Target, the YebF/Cmi domain of Yersinia pestis protein YebF: KVPACIGLNQSQVATQVKRDFLQNRIPRWEADKKQLGTDKPVVWINVVDIIGKDDIWQVPLIARGNKGDKTYQVVLDCKSGTMTYTGL

Starting nanobody, numbered sequentially along its chain: QLQLVESGGGLVQAGGSMRLSCAASRNIFNLVVGWHRQAPGKQRELVAKILRSIIIYADSVKGRFTISRDNTKNTVYLQMNSLKVEDTAVYYCAAYDVRENETYWGQGTQVTVSS

All structures and outcomes here are computed predictions, not experimental measurements.

## Candidate 1

Do K49W and V98Q together weaken or strengthen the nanobody's association with the target? They are predicted to weaken it. Originally, K49 in CDR2 lies against target L88 and hydrogen-bonds to its backbone, while V98 in CDR3 meets target Q73. The variant cannot be placed reliably, and neither mutation can be blamed alone.

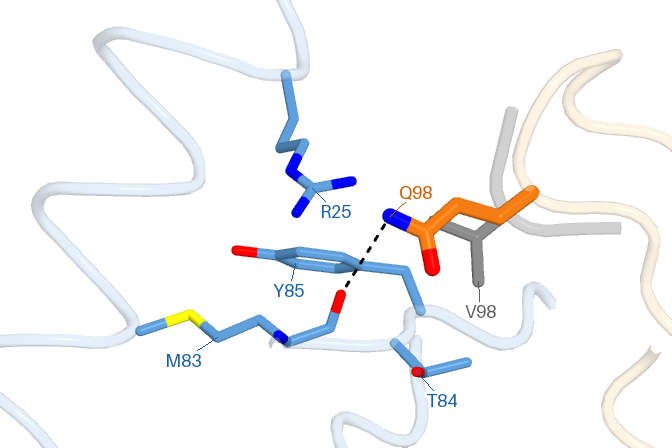
V98Q near target R25, M83, T84 and Y85 (blue), with the old binder overlaid on the new pose, the old side chain gray and the new orange. Here and below, any dashes link polar atoms that lie close in one sampled model; the text goes by what most predictions agree on, which may be fewer bonds.

## Candidate 2

Does R52M improve binding, or is it a liability? It's a predicted liability. In CDR2, R52 hydrogen-bonds to the target's V48 backbone and rests against its D49 and I51. Methionine's side chain cannot donate that bond, a plausible cause, although the new pose is uncertain.

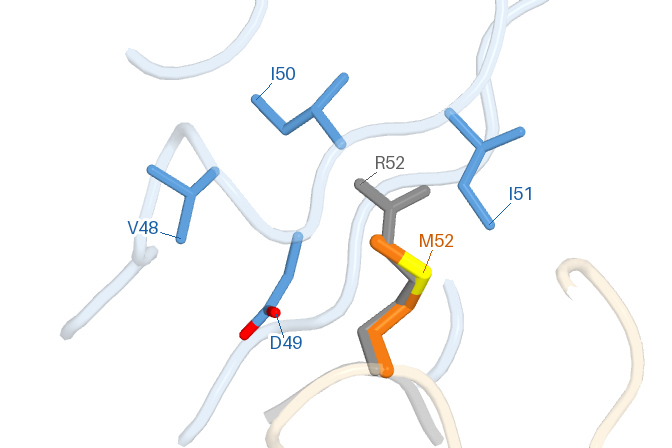
R52M beside target V48, D49, I50 and I51.

## Candidate 3

True or false: N30A would outperform the starting design. True, it is predicted to bind better and becomes the reference. N30 in CDR1 sits against target I51, whereas alanine only grazes I51 and Q58. Binder F29 now reaches I51, and binder R52 gains a hydrogen bond to the target's D49 backbone, so the smaller residue may let its neighbours settle closer.

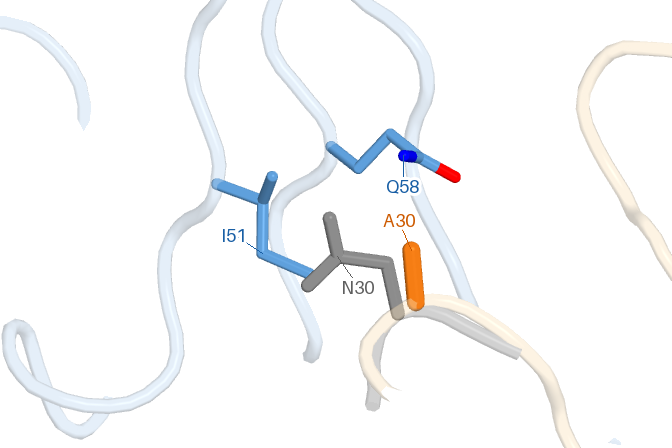
N30A beside target I51 and Q58.

## Candidate 4

What's the verdict on I54M? Unfavourable, with far weaker predicted binding. I54 in CDR2 nestles against target P60, I62 and T71. The variant has no dependable pose, but this patch may prefer a compact, branched side chain to a long, flexible one.

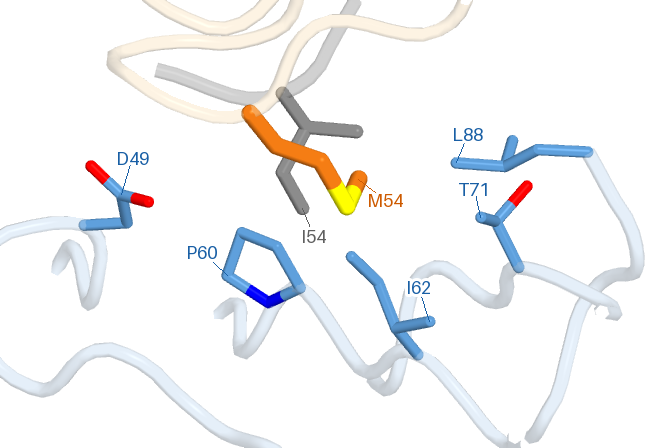
I54M among target D49, P60, I62, T71 and L88.

## Candidate 5

Is the variant with K49M and Y96N worse at binding than the reference? Yes, far worse in the prediction. In the reference, K49 contacts target L88, and Y96 in CDR3 just brushes target T86. With no trustworthy new pose, the contacts cannot explain so large a loss.

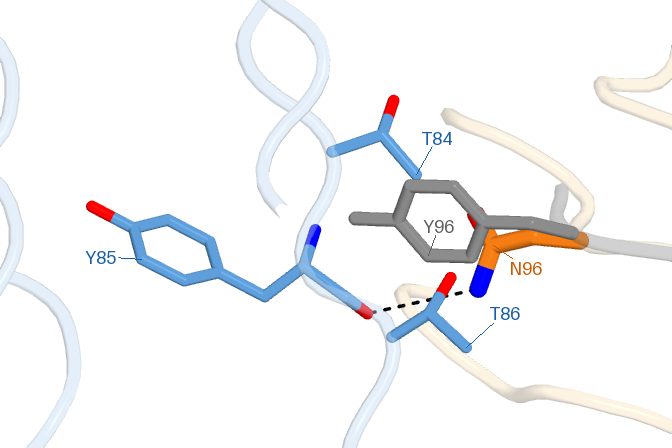
Y96N near target T84, Y85 and T86, with the old binder overlaid on the new pose.

## Candidate 6

Do V32I and R99L weaken or strengthen the association? They strengthen it in the model, and both are kept. In CDR1, I32 presses on target L88, which valine scarcely reaches. In CDR3, L99 retains arginine's contacts with target I56 and Q58 and adds V75, though binder F29 loosens from target I51. Either mutation could help through added hydrophobic contact.

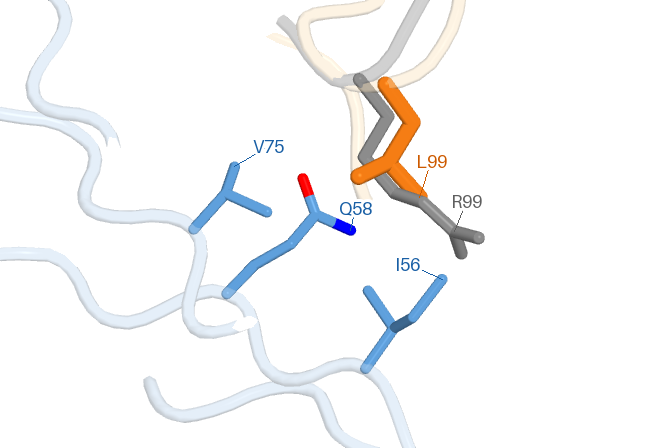
R99L beside target I56, Q58 and V75.

## Candidate 7

Does pairing A30G with E100L improve binding, or is it a liability? It's a liability, by the prediction. A30 by now rests on target I51, which glycine only skims, and position 100 in CDR3 makes no lasting contact either way. Binder I32 and L51 also slip from target L88 and Q73, and binder R52 loses its bond to the target's D49 backbone.

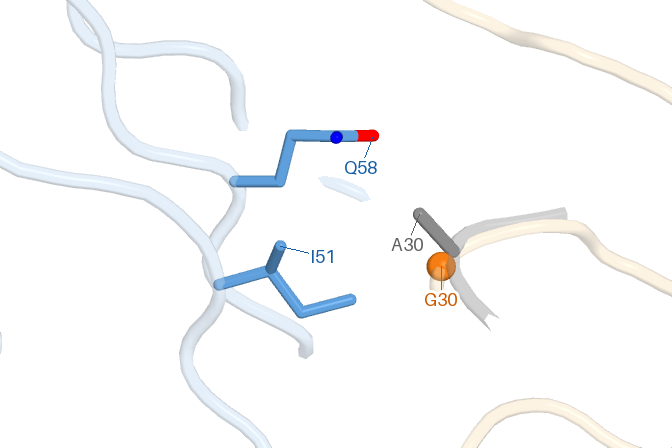
A30G beside target I51 and Q58.

## Candidate 8

True or false: A30M would outperform the reference. False, it is expected to bind far worse. Methionine still meets target I51, but binder L51 and I54 lose their hold on target P60 and I62, respectively. The extra bulk may push CDR2 out of place.

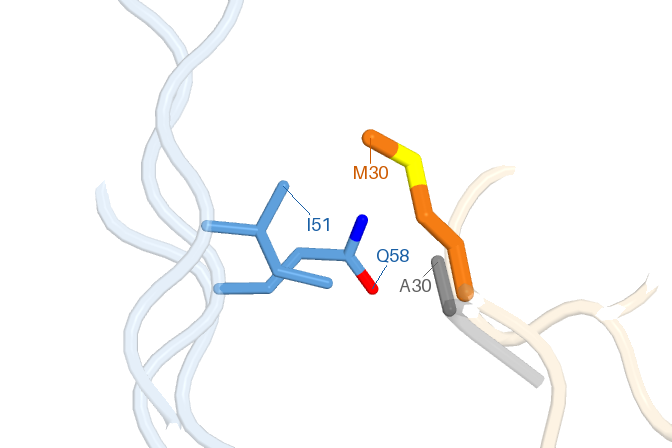
A30M beside target I51 and Q58.

## Candidate 9

What's the verdict on A30G alone? Unfavourable, with weaker modelled binding. Glycine only grazes target I51, Q58 and Q73, and binder F29's renewed contact with I51 does not compensate. Alanine's methyl group probably supplies useful packing, or keeps the loop less flexible.

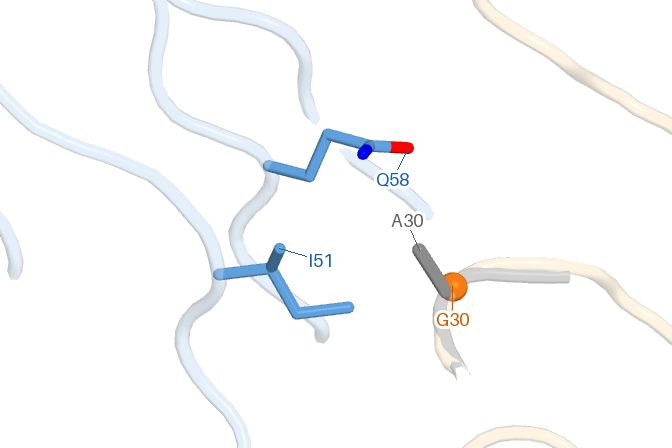
A30G near target I51 and Q58.

## Candidate 10

Is the variant with I55K and E102K worse at binding than the reference? No, it is predicted to be slightly better, and both mutations carry forward. Neither position, in CDR2 and CDR3 respectively, touches the target steadily before or after, and binder I54 loses contact with target P60. The contacts leave this gain unexplained.

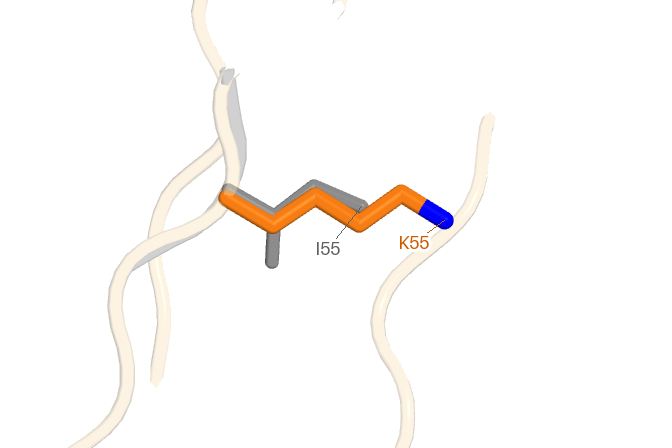
I55K, with no target residue close enough to draw.

## Candidate 11

Does S53R weaken or strengthen the association? It weakens it in the model. S53 in CDR2 hydrogen-bonds to target D49 through both backbone and side chain. Arginine forms a salt bridge instead, while binder R52 loses its bond to target V48 and binder A30 leaves target I51. The charge pair apparently cannot replace serine's close fit.

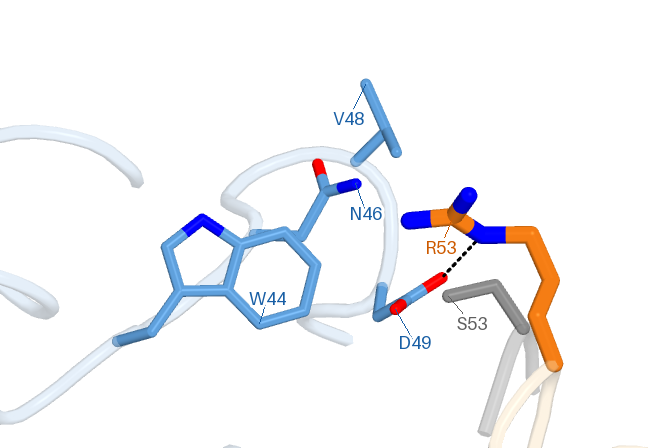
S53R among target W44, N46, V48 and D49.

## Candidate 12

Does S53I improve binding, or is it a liability? It's a severe predicted liability. No convincing pose emerges, but isoleucine is bulkier than serine and lacks the hydroxyl that bonds to target D49. Both replacements suggest that this position needs a small polar residue.

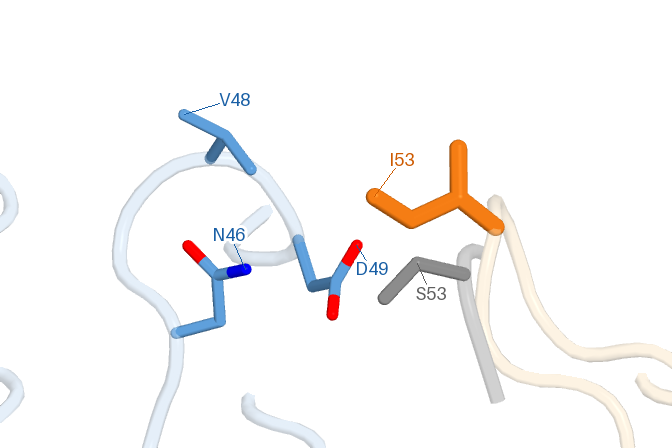
S53I beside target N46, V48 and D49.

## Candidate 13

True or false: F29Y with A30N would outperform the reference. False, its computed binding is far weaker. N30 touches target I51 as alanine does, but Y29 gives up phenylalanine's light contact there. Despite gains elsewhere in CDR2, binder K49 loses its hydrogen bond to target L88, and binder L51 leaves target Q73 and L88. This fits the earlier preference for alanine, though F29Y may contribute.

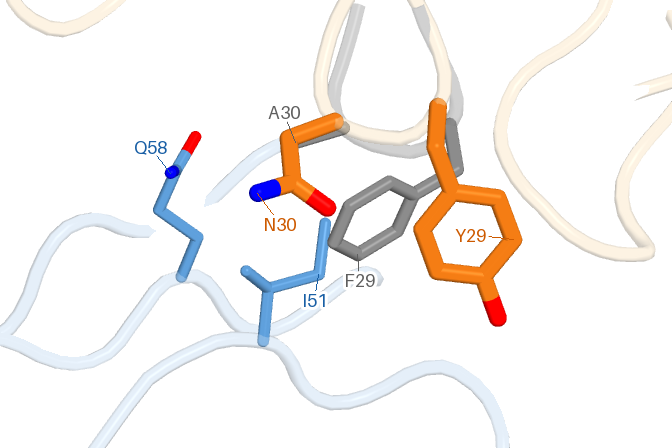
A30N and F29Y beside target I51 and Q58.

## Candidate 14

What's the verdict on Y96H? Mildly favourable: predicted binding improves slightly, and H96 joins the reference. Tyrosine only brushes target T86, and histidine has no steady partner. Binder V98 now settles on T86, perhaps because the smaller ring leaves room.

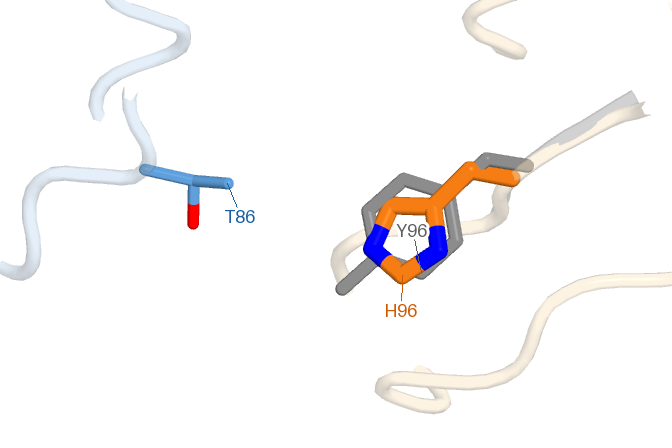
Y96H near target T86.

## Candidate 15

Is the variant with I56L and L99R worse at binding than the reference? Yes, it is predicted to be much worse. In the reference, binder I56 in CDR2 lies against target L88, and binder L99 against target Q58 and V75. Restoring arginine may sacrifice hydrophobic contact, but the pose is unreliable and I56L could also matter.

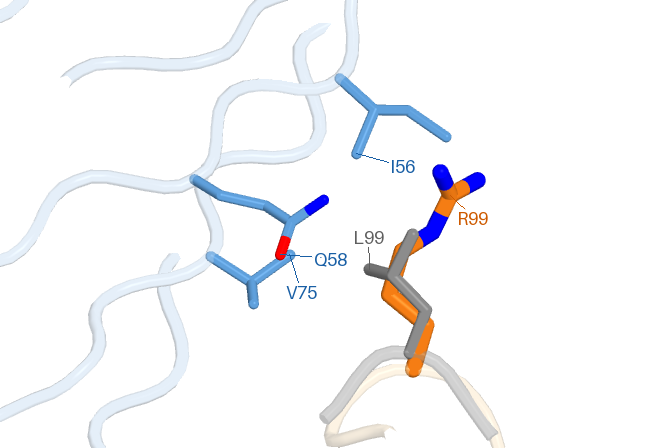
L99R beside target I56, Q58 and V75.

## Candidate 16

Do I32Y and L51Y weaken or strengthen the association? They greatly weaken it in the model. Y32 keeps target L88 and adds packing and a hydrogen bond with Q73. In CDR2, Y51 keeps target P60 but trades Q73 and L88 for I51. Binder A30, K49 and R52 each lose an interaction, suggesting that two large rings disturb the surrounding fit.

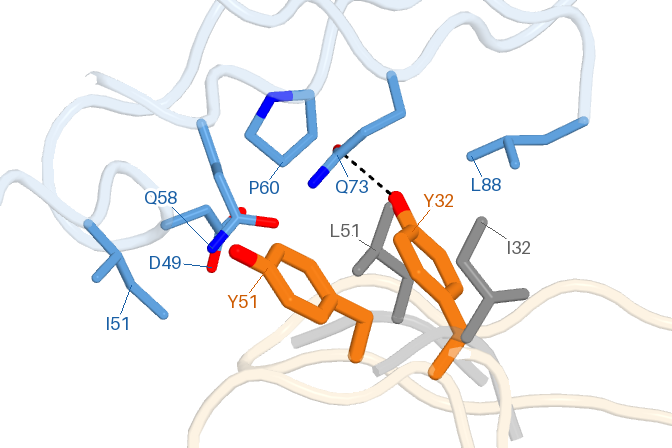
L51Y and I32Y among target D49, I51, Q58, P60, Q73 and L88.

## Candidate 17

Does K49L with V98T improve binding, or is it a liability? Neither; predicted binding is about the same, and the reference stands. L49 contacts target L88 without lysine's hydrogen bond, while T98 keeps target Q73 and exchanges T86 for V75. Binder I32 gains target Q73 as binder A30 loses target I51, so the changes may cancel.

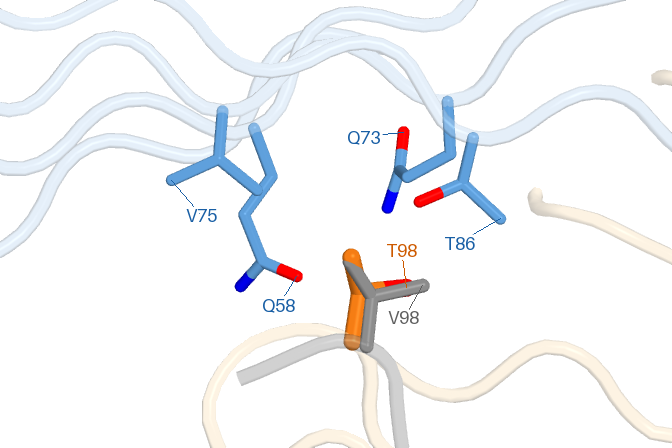
V98T among target Q58, Q73, V75 and T86.

## Candidate 18

True or false: L99Y would outperform the reference. False, it is expected to bind far worse. L99 fits against target Q58 and V75, where tyrosine may be too large, though the variant's placement is too uncertain to tell.

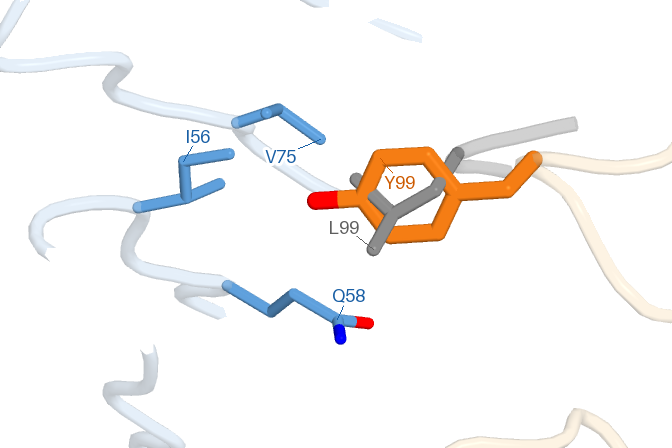
L99Y beside target I56, Q58 and V75.

## What the target wants

The best design carries N30A, V32I, I55K, Y96H, R99L and E102K: QLQLVESGGGLVQAGGSMRLSCAASRNIFALIVGWHRQAPGKQRELVAKILRSIKIYADSVKGRFTISRDNTKNTVYLQMNSLKVEDTAVYYCAAHDVLENKTYWGQGTQVTVSS

It is predicted to bind far better than the starting nanobody, with moderate confidence in the modelled interface.

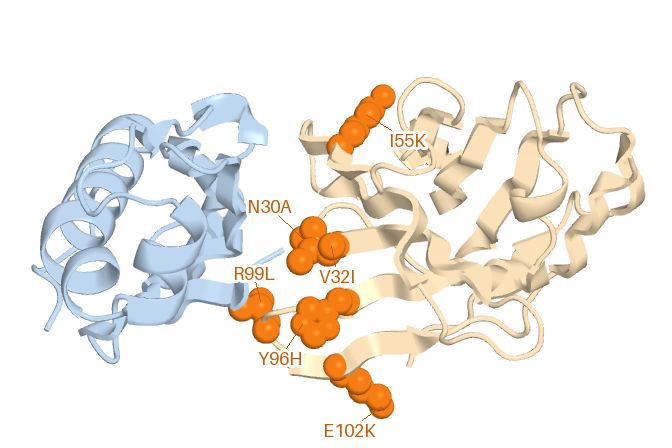
The final complex, with the target pale blue, the binder pale orange and the changed side chains as orange spheres.

The predictions favour hydrogen bonds at the target's V48 and D49, supplied by binder R52 and the small, polar S53. Beside target I51, they favour alanine at binder position 30 over glycine or larger residues.

Elsewhere they mostly favour medium-sized aliphatic side chains: binder I54 on target I62 and T71, binder L51 on target P60, Q73 and L88, binder V98 on target Q73 and T86, and binder L99 on target Q58 and V75. Binder I32, K49 and I56 gather around target L88, although the lysine's hydrogen bond may be dispensable.

They disfavour methionine at binder positions 30, 52 and 54, bulk at 53, and tyrosine at 99 or at 32 and 51 together. A new salt bridge or hydrogen bond need not improve predicted binding when neighbouring contacts are lost.